A nanobody against a bacterial S4 domain protein

We start with a nanobody that lays its CDR3 loop across the target, a bacterial RNA-binding S4 domain-containing protein, while its framework rests against a neighboring helix.

The target: MTDGAGAGKVRLDKWLWAARFFKTRALAAEAIDTGRIEVNGERAKRARLVQAGDTIRVRRPPFEHVVRVTATAEQRGSATVAATLYQETEASSKAREALADQMRAIGPSAFRDQGRPSKKERRDIERWRGRGK

The starting nanobody: QVQLVESGGGLVQAGGSLRLSCAASESISSIKEMGWFRQAPGPEREFVATIIWRDGRTYYRNSVKGRFTISRDNAKNTVYLQMNNMKPEDTAVYYCAANPGDDDDGPFPPLYWGQGTQVTVSS

Computed backbone of the complex, before any changes:
């Protein structure tokens, strides 16, 4: 489905939605408007067109992703198919995994729906999050 | 720990056929999607085909449409790839992948991978 599909250009908000970085085009557009999306090192506007070979930085706090566009799409497929639209940089992948490991090391209660973290746990989490800024 | 076991790889002449199988271990509690990727010499695995577990929808790499068919057996947690009219460019290590679907439908799906099975198409 994605092989050879990246010949054309597509709007950035549509691509972000099709690649599943945001659940809706409206959320993708909001992320663009609020400066969370860069294309080739520059802050993007909502109507920006993207194509294979472009580099996109996507901020989805607490995560940040840097990906190269490998294909464009007009439709939103499954998560596995959507993953064929991009290739994450090695540095971005390592940073994402390291952050996930740090969040697990803080404690399970900080991230689960069951129960609130203790006062001490919240202070420890905020200290660690502050270091990541 | 989830394990994916591929079988069916081997050597085939151009124009020939092979059928790959991949069984997911009983320890996997849910499957959202299973499929196949392949890696020829070079750094990147490429998508080949996937099937959505619940409804059977399929997705194919364009270069294999009409030649390859993915199917599943829900009761056995097994996915199959029937590869017909094979070409030398299909030569690769084929990897089974499973998406358990535990997370939201965000990027970077948490795929489980098999160890791979070699497929070689001689000219």
């Amino acid at each position: 489905m994605t092989d050879g599909a990246g010949a054309g250009k597509v709007r950035l908000d549509k691509w972000l939605w099709a690649a599943r970085f945001f659940k809706t085009r409206a959320l993708a557009a909001e992320a663009i408007d609020t400066g969370r999306i860069e294309v080739n090192g520059e802050r993007a506007k909502r109507a920006r067109l993207v194509q294979a070979g472009d580099t996109i930085r996507v901020r989805r706090p607490p995560f940040e992703h840097v990906v190269r566009v490998t294909a464009t799409a007009e439709q939103r497929g499954s998560a596995t198919v959507a993953a064929t639209l991009y290739q994450e940089t090695e540095a971005s992948s390592k940073a994402r995994e390291a952050l996930a490991d740090q969040m697990r090391a803080i404690g399970p209660s900080a991230f689960r729906d069951q129960g609130r973290p203790s006062k001490k746990e919240r202070r420890d989490i905020e200290r660690w999050r502050g270091r990541g800024k | 720990q989830v394990q994916l076991v591929e079988s069916g790889g081997g050597l085939v002449q151009a124009g020939g056929s092979l059928r790959l199988s991949c069984a997911a271990s009983e320890s996997i509690s849910s499957i959202k999607e299973m499929g196949w990727f392949r890696q020829a010499p070079g750094p990147e695995r490429e998508f080949v085909a996937t099937i959505i577990w619940r409804d059977g929808r399929t997705y194919y790499r364009n270069s294999v449409k009409g030649r390859f068919t993915i199917s599943r057996d829900n009761a056995k947690n097994t996915v199959y790839l029937q590869m017909n009219n094979m070409k030398p460019e299909d030569t690769a290590v084929y990897y089974c992948a499973a998406n358990p679907g535990d997370d939201d439908d965000g990027p970077f799906p948490p795929l489980y991978w098999g160890q791979g099975t070699q497929v070689t198409v001689s000219s």

Numbering runs sequentially along each chain rather than by an antibody scheme. Every structure here, and every gain, loss or lack of change, is computed rather than measured.

In CDR3, F108 nestles among the target's F21, H65, V67, Y86, E88 and R96, flanked by the binder's P107 and P109, while D105 forms a salt bridge with target R20. Binder E33 hydrogen-bonds to target S78 and T80, and the binder's F37, F47 and Y59 cover target T80, T84 and V81, respectively. Framework E44 pairs with target R68. This design is our first reference, the best so far, on which replacements are made and judged.

Round one makes Y59I/P109R/L111R. Y59, in CDR2, leans on target V81, P109 meets target A79 and A83, and L111 grazes target T80. Predicted affinity falls sharply, and no reliable pose emerges. Two long, charged arginines may suit these small target residues poorly, though the lost tyrosine could matter as much.

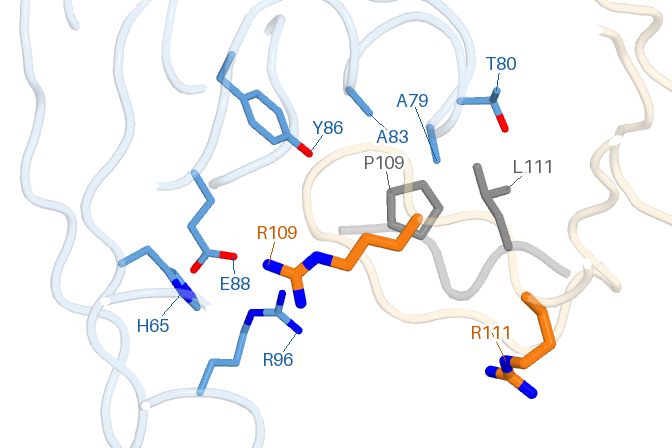
P109R and L111R overlaid on the reference pose near target A79, T80 and A83, with old side chains gray, new ones orange and target residues blue. Dashes in these pictures mark polar contacts in a single prediction; some don't hold up in repeat predictions, and the text doesn't count them.

Round two tries F108L alone. The phenylalanine occupies the pocket around target F21 and H65, with a backbone hydrogen bond to target Y86. The variant scores far below the reference and cannot be placed with confidence. Leucine is still hydrophobic, so the pocket probably needs the size and flat shape of the ring.

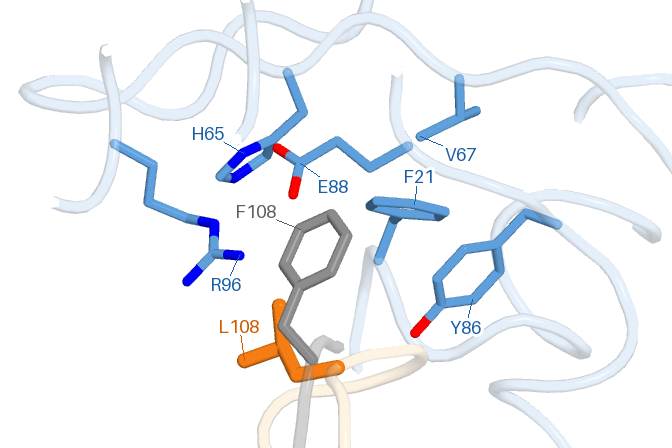
F108L on the reference pose, among target F21, H65, V67, Y86, E88 and R96.

Round three, Y59G, removes the side chain lying against target V81. This is predicted to destabilize the complex greatly, leaving its arrangement uncertain. Glycine offers nothing to cover the valine, and it may also loosen the binder's backbone.

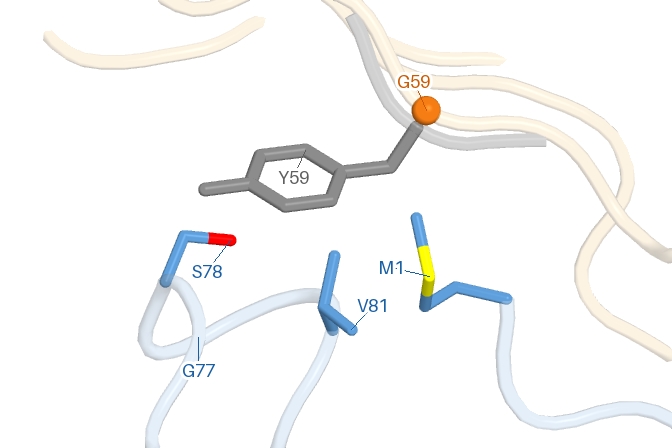
Y59G on the reference pose, beside target G77, S78 and V81.

In round four we have P107E/F108N/L111F. P107 rests on target F21 and R60, F108 fills its pocket, and L111 brushes target T80. The result is a steep fall in predicted affinity, with no dependable pose. Polar side chains plausibly spoil the nonpolar packing at 107 and 108, but we cannot separate the three effects.

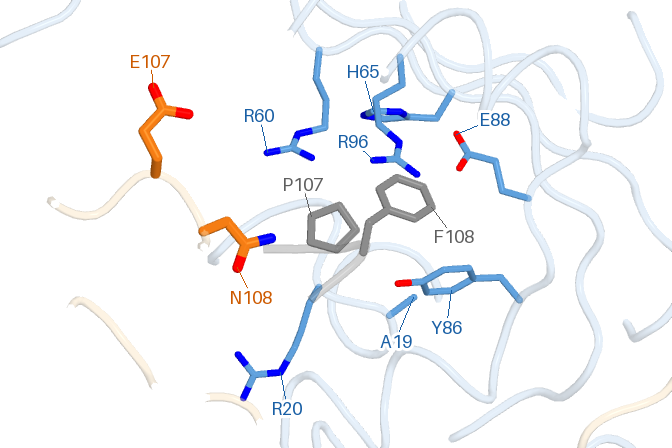
P107E and F108N on the reference pose, near target R20, R60, H65 and Y86.

Round five is G106D, at a CDR3 glycine that only skims target R20 and A79. It scores far below the reference, and its contacts cannot be trusted. An acid near an arginine sounds attractive, but the loop may need glycine's flexibility or lack room for a side chain.

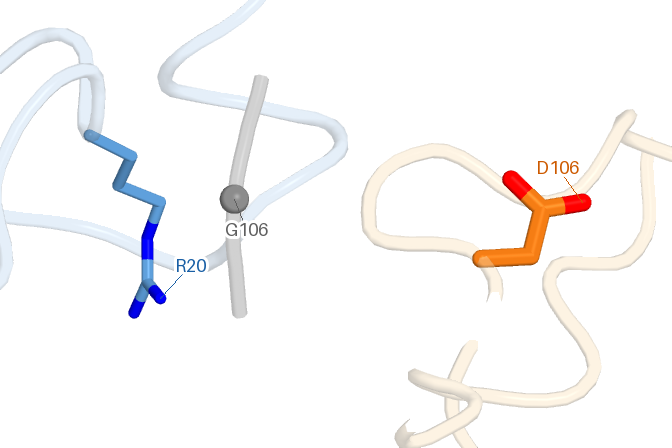
G106D on the reference pose, next to target R20.

Round six combines I52G/D105T/G106T. I52 lightly touches target S78, D105 holds target R20 through its salt bridge and a backbone hydrogen bond, and G106 lies alongside. Predicted affinity drops a long way, and the binding geometry is unresolved. Losing G106 could again be responsible, although either companion might contribute.

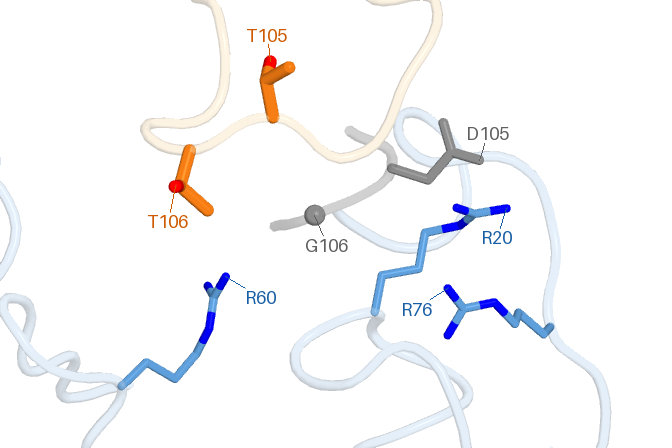
D105T and G106T on the reference pose, with target R20, R60 and R76.

Round seven brings Y59Q/P107L/F108L, changing the residues that meet target V81, target F21 and R60, and the pocket. The set is predicted to be strongly destabilizing and yields no credible pose. F108L did this alone, so we learn only that the other replacements do not rescue it.

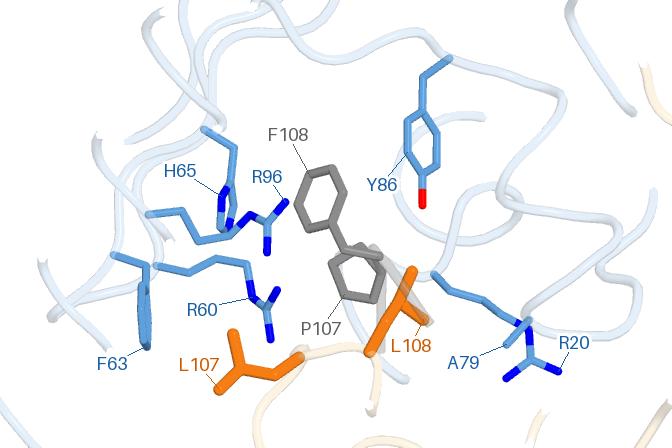
P107L and F108L on the reference pose, near target R60, F63, H65 and Y86.

Round eight, F108Y, adds a hydroxyl to the ring enclosed by target F21, H65 and their neighbors. The design lands far below the reference, without a well-defined pose. A ring alone seems insufficient: the pocket may be too snug for the hydroxyl, or unable to satisfy it once buried.

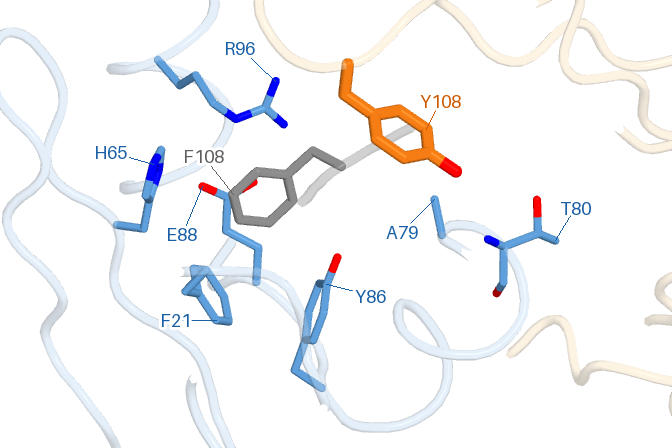
F108Y on the reference pose, among target F21, H65, Y86, E88 and R96.

Round nine makes P110K, at a CDR3 proline with no lasting target contact. Predicted affinity rises, and this design becomes the reference. The lysine finds no steady partner either, and the salt bridge from binder D105 to target R20 disappears. The contacts do not explain the gain. Perhaps removing the proline relaxes the loop, or a positive charge tempers its run of aspartates.

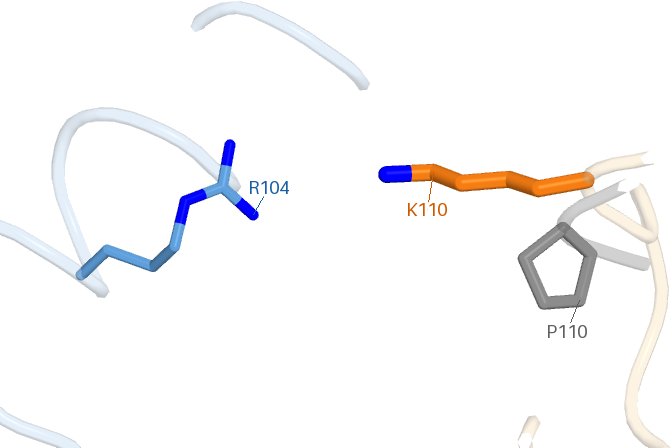
P110K, shown with target R104.

Round ten, with K110 carried forward, adds I28L at a CDR1 residue that does not engage the target. The variant scores far below the new reference. Leucine makes no steady contact either, while binder D105 regains its salt bridge to target R20. An indirect effect on loop shape is possible, but the contacts offer no explanation. Notice that a restored salt bridge need not mean a better design.

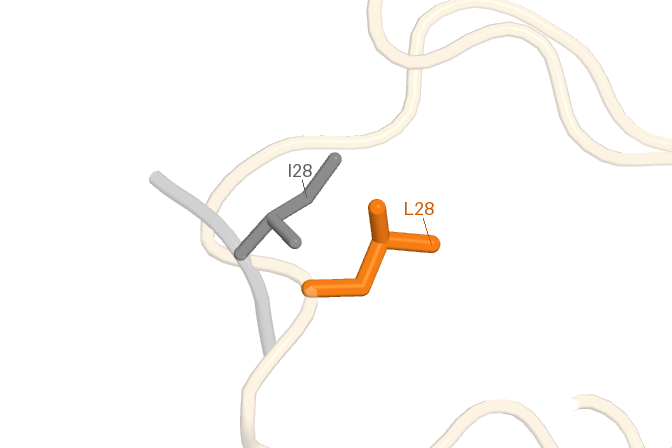
I28L, with the previous binder overlaid on the new pose and no target residue near enough to draw.

Round eleven tests I52N, where the CDR2 isoleucine just reaches target S78. Predicted affinity falls, plainly but less steeply than in the other losses so far. The asparagine loses that contact, the pose shifts, and the backbone hydrogen bond to target R20 passes from binder D105 to D104. Isoleucine may help by keeping the binder's loops in position.

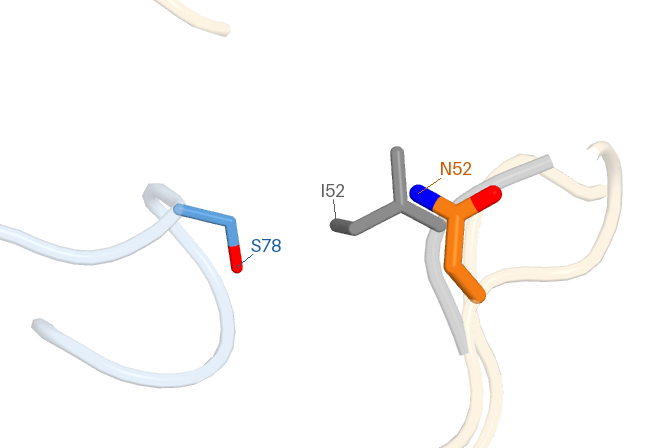
I52N beside target S78.

Round twelve applies F108L with K110 now present, the phenylalanine still sitting in the same target pocket. A large destabilization is predicted, and no convincing pose is found. The apparent need for phenylalanine holds in both backgrounds.

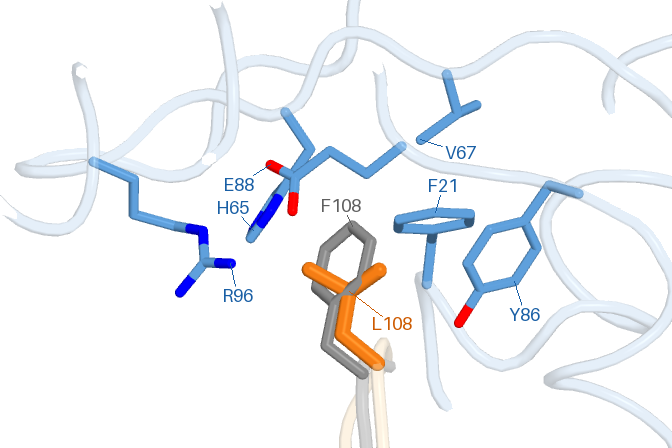
F108L with target F21, H65, V67, Y86, E88 and R96.

Round thirteen makes E33N/Y59I/K110E. E33 hydrogen-bonds to target S78 and T80, Y59 covers target V81, and K110 has no regular partner. This combination scores far below the reference, and its placement is uncertain. The shorter asparagine may fail to reach the target's hydroxyls, but the missing ring and the reversed charge are also candidates.

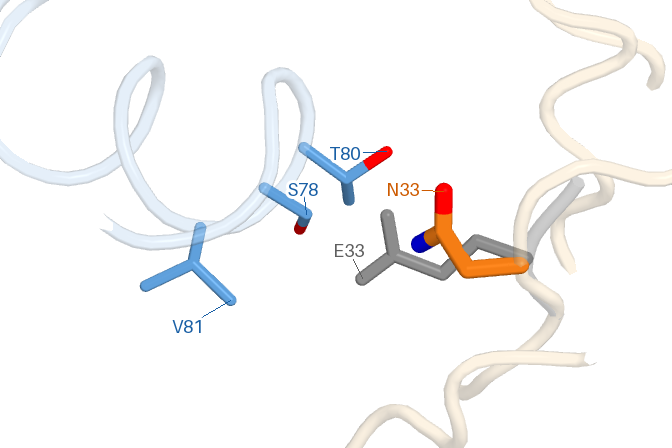
E33N on the reference pose, near target S78, T80 and V81.

Round fourteen introduces T50W/F108W/P109L. T50 grazes target T80 and V81, F108 is in its pocket, and P109 lies on target A79 and A83. Predicted affinity falls heavily, with no trustworthy pose to inspect. Every side chain grows, so crowding is a reasonable guess, though we cannot say where.

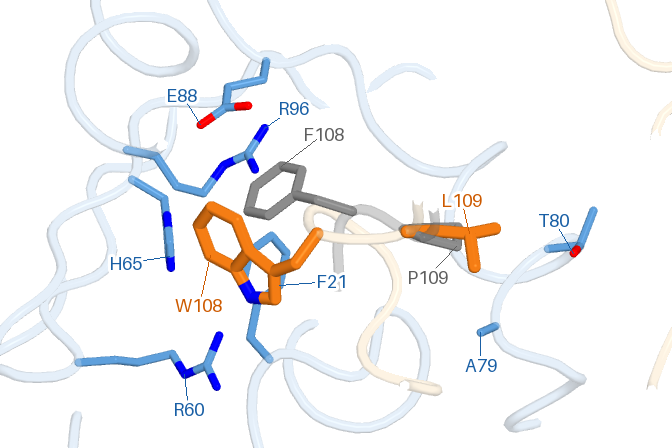
F108W and P109L on the reference pose, near target F21, H65, A79 and T80.

Round fifteen makes K32H/W53I/D102S, one replacement in each CDR, all at residues lacking steady target contact. The trio is predicted to stabilize the complex greatly and becomes the reference. H32 and I53 still have no stable partner, and S102 only brushes target A79, but their surroundings rearrange. Binder Y59 now also lies against target S78, while binder D103 settles on target R20 and takes over the backbone hydrogen bond from D105. Binder P109 lets go of target A79. The loops probably seat themselves better, though no single replacement can claim the credit.

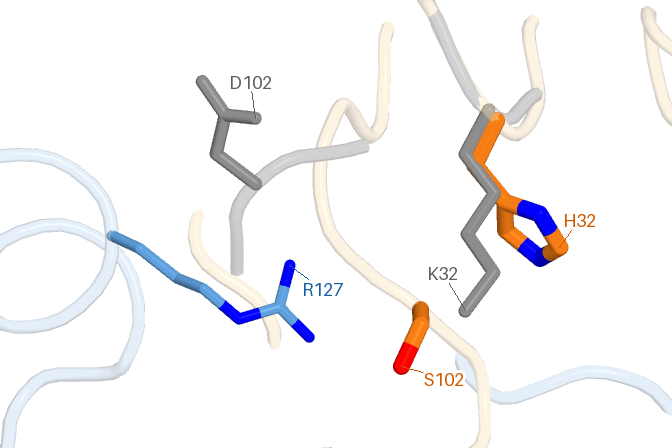
D102S and K32H, with the previous binder overlaid on the new pose and target R127 shown.

The best design overall therefore carries K32H/W53I/D102S/P110K. It scores far above the start, and its interface is predicted with confidence.

Its sequence: QVQLVESGGGLVQAGGSLRLSCAASESISSIHEMGWFRQAPGPEREFVATIIIRDGRTYYRNSVKGRFTISRDNAKNTVYLQMNNMKPEDTAVYYCAANPGSDDDGPFPKLYWGQGTQVTVSS

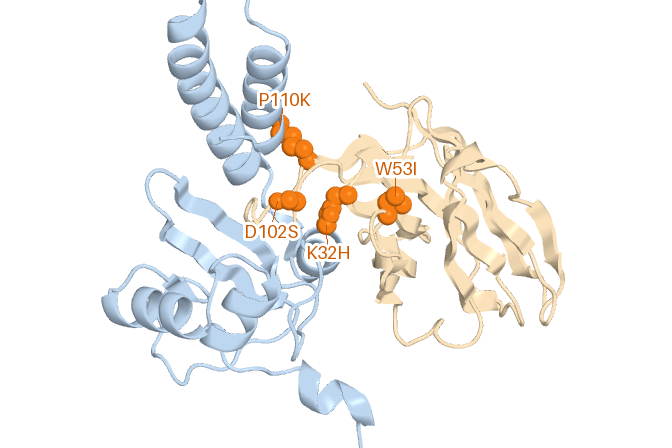
The whole final complex, with the target pale blue, the binder pale orange and side chains that differ from the start as orange spheres.

So what does this target want from a binder? The predictions favor phenylalanine at binder position 108, in the pocket formed by target F21, H65, V67, Y86, E88 and R96, where neither leucine nor tyrosine substitutes. They favor glycine at 106, tyrosine at 59 against target G77, S78 and V81, and isoleucine over asparagine at 52. The binder's prolines at 107 and 109 look worth keeping, although they were only ever replaced alongside other residues.

Around this core, the best model covers target T80, V81 and T84 with the binder's aromatic F37 and F47. Binder E33 and N99 hydrogen-bond to target T80, and the acidic E44 and D103 pair with target R68 and R20, respectively. These roles come from the modelled structure, since no single replacement tests them.

The predictions argue against stripping the binder's aromatic contacts or giving position 106 a side chain, and, more tentatively, against bulk or charge at 107 and 109. They favor preserving the contact residues and adjusting those around them, as with lysine at 110 and the combination of histidine at 32, isoleucine at 53 and serine at 102. Even there each replacement needs checking, because a change as mild as I28L can carry a large predicted cost.